The target is 7,8-dihydroneopterin aldolase from Alteromonadaceae.

Target sequence: MTSPIAHSDRVLIRNLQLDVLIGVYDFERLAPQRVIFEVDLHTDCRPAGLSDNVVDAVNYAQVTDVITKISVASEYQLLEALAEDVATQVLAQFSTVSCIDITIHKPDIMPNDVKVAIAISRTRAAQY

Starting design, a 64-residue minibinder: SREEEMEELRKKLRDTVELIKMLKKKKKEAEESGDAAEAMELAMHINFSKHAYKRYLRKLRALQ

All structures here are predicted, and every binding outcome is computed from them rather than measured.

## Mutant 1: E41F and H51N

Next to the starting design, which is the first incumbent, the E41F/H51N mutant is predicted to bind about equally well. Binder E41 lies against target Y25, and phenylalanine keeps that contact while also reaching target F27. At binder position 51, asparagine still touches target D108 but lacks the histidine's hydrogen bond to it. Binder N47 also loses its bond to the D108 backbone. The added aromatic contact may offset these losses, or none of them may matter much. Neither change is kept.

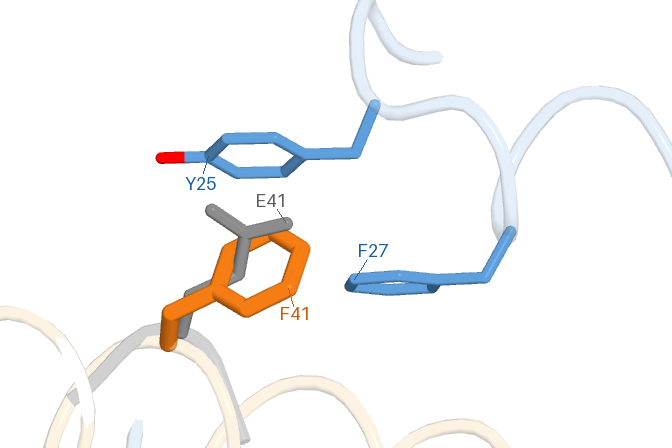
E41F beside target Y25 and F27, with the old side chain in gray, the new one in orange and target residues in blue. Only one of the repeated predictions is pictured each time, with dashes for its possible hydrogen bonds; the discussion ignores those that don't recur across predictions.

## Mutant 2: H45Y and F48W

For H45Y with F48W, the binding prediction is weaker than the incumbent's. Binder position 45 rests on target F27 as either histidine or tyrosine. Tryptophan at 48 meets the same target residues as phenylalanine: F27, E28, A31, Q33 and I109. The contacts therefore do not explain the drop. Larger rings may fit this surface less comfortably, but either change could be responsible, and both are discarded.

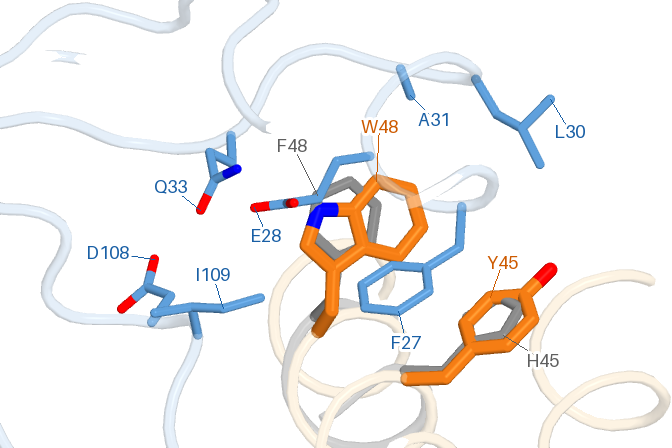
F48W and H45Y with the surrounding target residues, including F27, E28, A31, Q33 and I109.

## Mutant 3: N47D

Modelled engagement of the target falls with N47D. Binder N47 hydrogen-bonds to the backbone of target D108 and M110, whereas aspartate makes neither bond and simply lies against target P111. The two side chains are almost the same shape, but only asparagine can donate hydrogen bonds to backbone carbonyls. Losing that donor, and placing a negative charge near D108, probably accounts for the result. N47 stays.

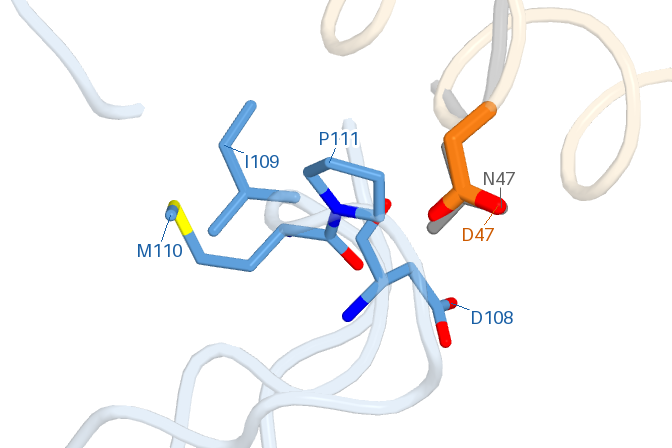
N47D at the target loop formed by D108, I109, M110 and P111.

## Mutant 4: H51R

The H51R mutant is expected to bind about as well as the incumbent. Arginine replaces the histidine's hydrogen bond to target D108 with a salt bridge, but it also presses against the like-charged target R34. Attraction and repulsion may roughly cancel. Nearby, binder N47 trades its backbone bond at target D108 for one at I109 and settles against that residue. The change is not carried forward.

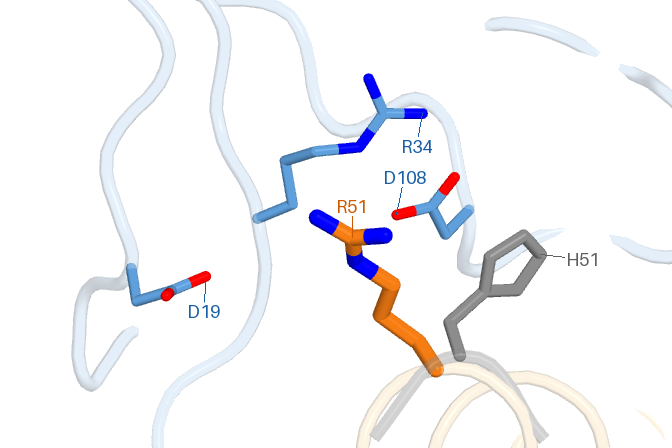
H51R with target D19, R34 and D108.

## Mutant 5: R10E and K27A

With R10E and K27A, the computed verdict on binding is essentially unchanged. Both positions are on the binder's first helix, and neither makes lasting contact with the target before or after; the second helix supplies the interface. Binder N47 again loses its bond to the target D108 backbone, even with the changes so far away, which suggests that this particular bond is marginal. The incumbent stands.

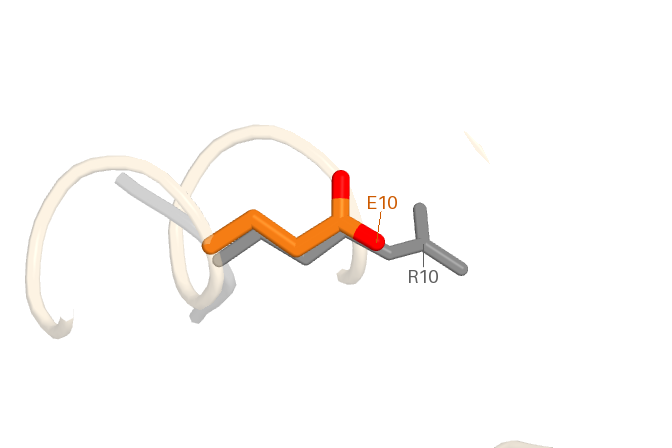
R10E on the binder, with no target residue near enough to be drawn.

## Mutant 6: E41D and Y56M

Predicted engagement holds roughly steady under E41D and Y56M. The shorter aspartate at binder position 41 stays against target Y25 and adds a hydrogen bond to it. Binder Y56 only grazes target A31, and methionine there has no persistent contact. Together with mutant 1, this suggests that position 41 accepts quite different side chains and that an extra contact there brings no obvious reward. Neither change is adopted.

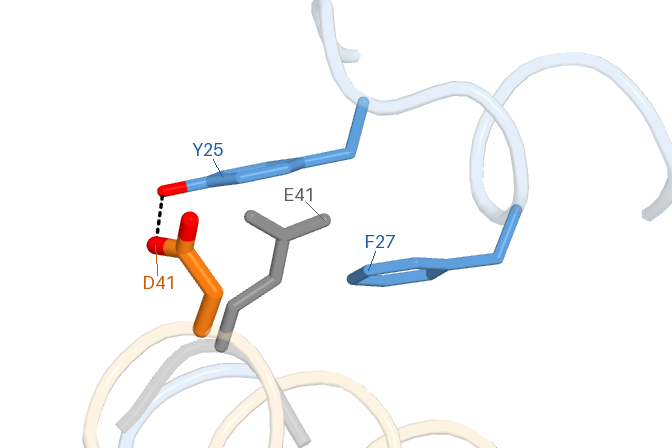
E41D beside target Y25 and F27.

## Mutant 7: M40L

Compared with the incumbent, the M40L mutant is predicted to bind better. Both side chains at binder position 40 sit against target P111, and the only other listed difference is that binder N47 gives up its bond to the target D108 backbone. The contacts show no clear source for the gain. Leucine is less flexible than methionine and well suited to a helix, so it may offer the proline ring a steadier nonpolar surface. M40L becomes the incumbent.

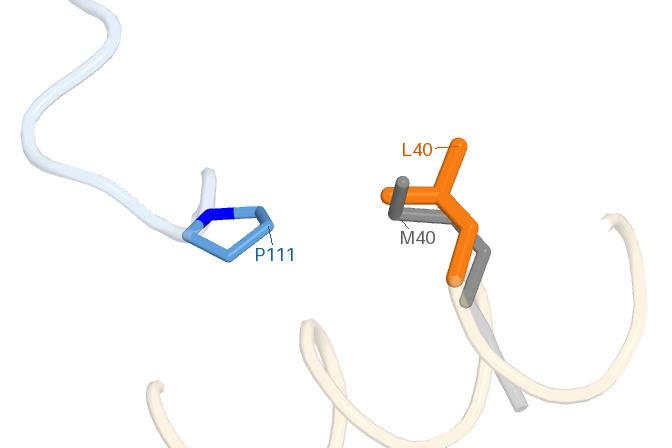
M40L against target P111.

## Mutant 8: H45E

For H45E, computed binding is weaker than that of the M40L incumbent. Glutamate still touches target F27, but it replaces a flat ring with a charged, flexible group, likely a poorer partner for an aromatic face. Its charge may also be unwelcome near target E28. Farther along the helix, binder H51 loses its hydrogen bond to target D108. H45 is retained.

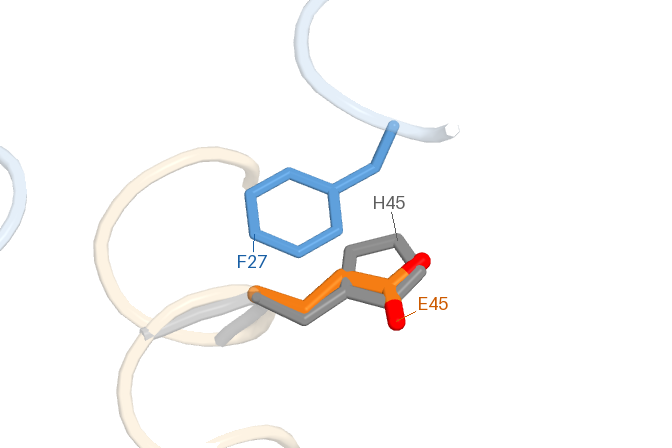
H45E beside target F27.

## Mutant 9: H51G and R55L

Modelled engagement strengthens with H51G and R55L. Glycine at binder position 51 gives up the contact and hydrogen bond with target D108. Leucine at 55 keeps the arginine's packing on target D19 and P32 but cannot bond to the P32 backbone. Meanwhile, binder N47 gains a hydrogen bond to the target I109 backbone and rests against that residue.

Removing the histidine may let the helix settle closer to the loop, and leucine may suit the proline's nonpolar ring. The same N47 contacts appear in mutant 4 without a gain, however, so they are unlikely to be the whole explanation. Neither change can be credited alone, and both join M40L in the new incumbent.

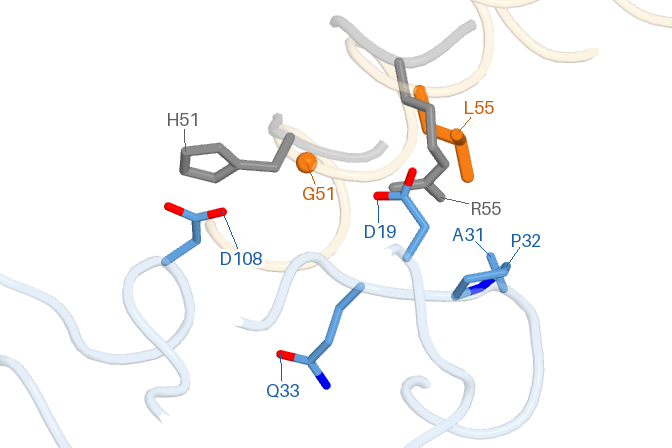
R55L and H51G with target D19, A31, P32, Q33 and D108.

## Mutant 10: Y56I

Set against this incumbent, the Y56I mutant is predicted to bind worse. Isoleucine loses the tyrosine's faint contact with target A31, which seems too little to explain the drop, especially as methionine loses it too in mutant 6 with no net cost. Isoleucine branches at its beta carbon and may fit the binder's own helix or core less well. Y56 stays.

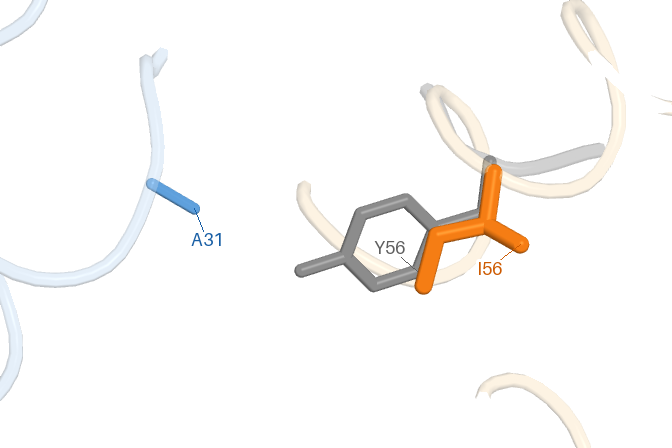
Y56I near target A31.

## Mutant 11: N47H and F48L

The binding prediction for N47H with F48L is far below the incumbent's. Histidine at binder position 47 keeps the backbone bond to target M110 but loses the one to I109, lying instead against D108, M110 and P111. Leucine at 48 leaves target A31 for D108 and I109, and its backbone bonds to that of D108.

Losses spread along the binder: L40 leaves target P111, L55 leaves target P32, and the salt bridge between binder R58 and target D19 breaks. This pattern suggests that the whole helix has shifted. Both changes are rejected.

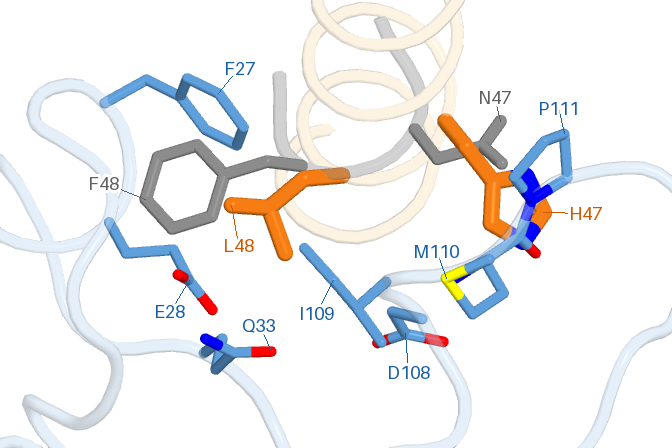
F48L and N47H among target F27, E28, Q33 and the loop from D108 to P111.

## Mutant 12: L40K and Y56V

Computed engagement drops sharply under L40K and Y56V. Lysine at binder position 40 loses the packing on target P111 and only brushes M110, while valine at 56 loses the slight contact with target A31. A charged side chain is plausibly a poor cover for proline, and valine is beta-branched like the isoleucine in mutant 10. Both may contribute, and neither is kept.

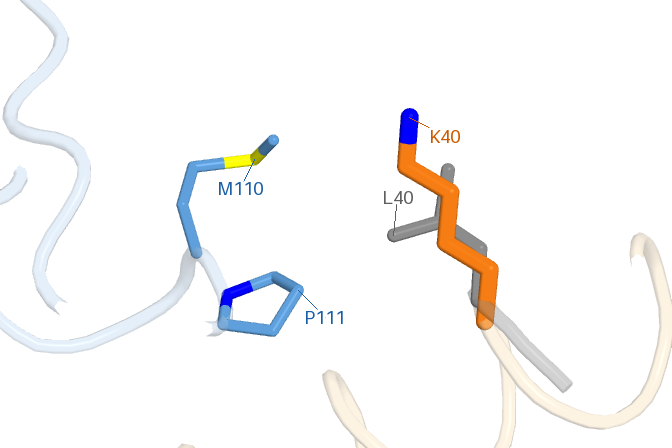
L40K near target M110 and P111.

## Mutant 13: L55K

The L55K mutant is expected to bind far worse than the incumbent. Binder L55 sits firmly against target D19 and P32, whereas lysine hardly reaches either and forms no salt bridge with the aspartate. The original arginine is also positive but does pack on both, so the likely problem is lost packing more than charge itself. L55 remains.

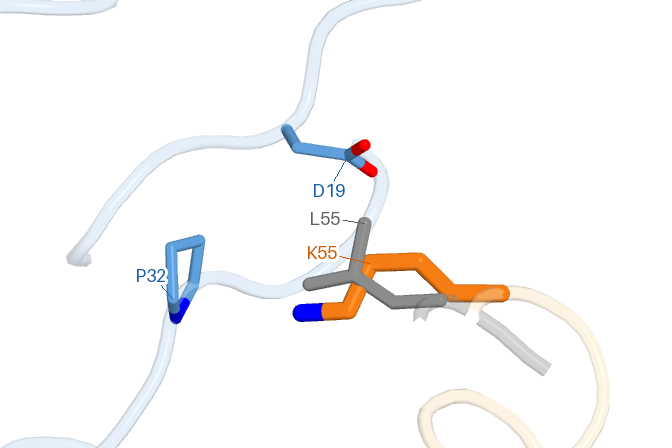
L55K beside target D19 and P32.

## Mutant 14: A43L and M44V

For A43L with M44V, predicted binding is much weaker than the incumbent's. Binder position 43 touches target P111 as either alanine or leucine. At 44, methionine spans target Y25, I109 and M110; valine keeps Y25 and I109, loses M110, and picks up F27 and P111. Contacting more residues evidently need not mean a better fit. Leucine may crowd the proline, or the short valine may fill the methionine's space poorly, but the pair cannot be separated. Both are dropped.

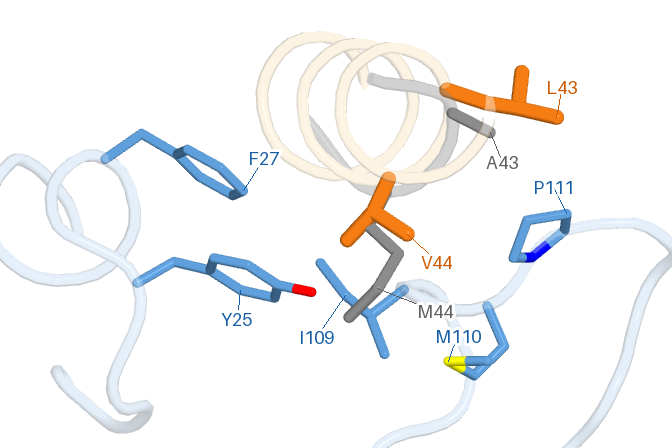
M44V and A43L with target Y25, F27, I109, M110 and P111.

## Mutant 15: F48L

Modelled engagement falls steeply with F48L alone. As in mutant 11, leucine keeps target F27, E28 and Q33 but moves from A31 toward D108 and I109. Binder N47 loses both its packing and its backbone bond at target I109, and a new contact between binder M44 and target F27 does not compensate. The site appears to need the phenyl ring's breadth as well as its nonpolar character. This change could by itself explain mutant 11, leaving the effect of N47H unknown. F48 is retained.

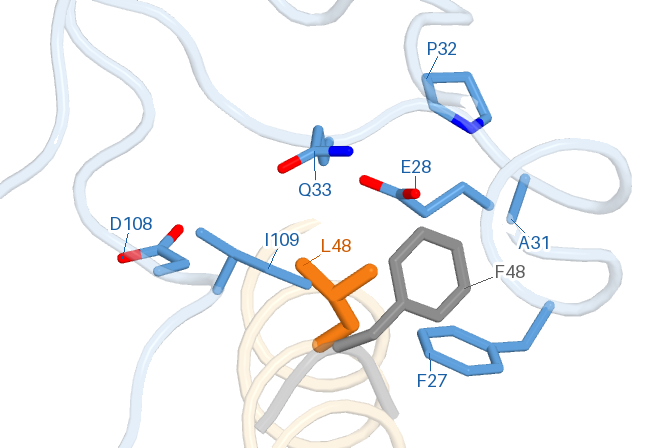
F48L among target residues including F27, E28, A31, Q33, D108 and I109.

## Mutant 16: F48R

Next to the incumbent, the F48R mutant is predicted to bind far worse. Arginine reaches the same target residues as phenylalanine, F27, E28, A31 and Q33, and adds hydrogen bonds to the backbone of A31 and P32. Binder M44 again gains contact with target F27. The contacts alone do not account for the loss; presumably the new bonds cannot repay the cost of confining a charged, flexible chain where a rigid ring fits. The change is discarded.

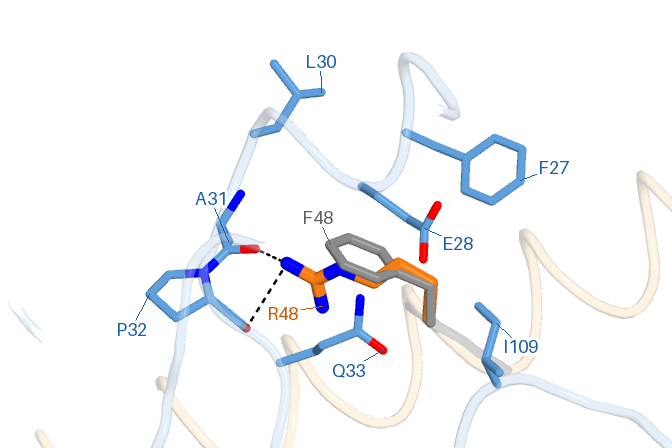
F48R among target residues including F27, E28, A31, P32 and Q33.

## The resulting design and what the target favors

The best design overall is mutant 9, carrying M40L, H51G and R55L. It is predicted to bind far better than the starting design, with a confidently modelled interface.

Final sequence: SREEEMEELRKKLRDTVELIKMLKKKKKEAEESGDAAEALELAMHINFSKGAYKLYLRKLRALQ

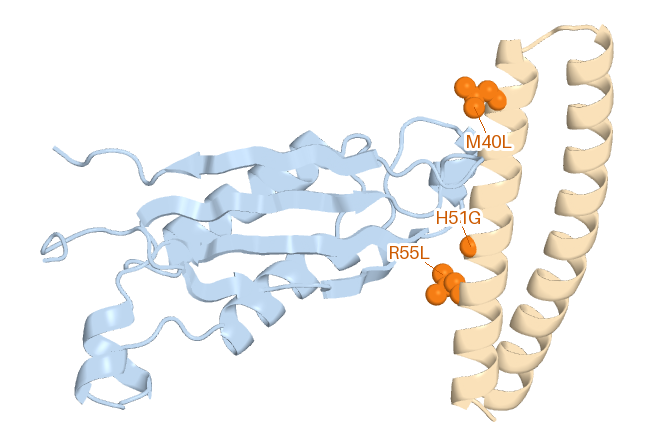
The whole final complex, with the target in pale blue, the binder in pale orange and the side chains that differ from the start as orange spheres.

The predictions favor a helix anchored by phenylalanine at binder position 48, against target F27, E28, A31 and Q33. Beside it, they favor asparagine at 47, whose neutral amide bonds to the backbone of target I109 and M110. Leucines at 40 and 55 cover target P111 and P32, and binder R58 pairs with target D19, although position 58 is never varied. Histidine at 45 is the best partner tried for target F27. Binder A43 and M44, which meet target Y25 and the I109 to P111 stretch, are best kept, though they are only tested together.

There appears to be more freedom at binder positions 41 and 51. Glycine serves at 51 alongside L55, so a side-chain bond to target D108 looks dispensable.

The predictions argue against leucine or arginine at 48, acidic residues at 45 or 47, lysine at 55 and isoleucine at 56. Tryptophan at 48, tyrosine at 45, lysine at 40 and valine at 56 are also suspect, but appear only in pairs. Overall, they favor close-fitting nonpolar side chains around the asparagine's backbone bonds over additional hydrogen bonds or salt bridges.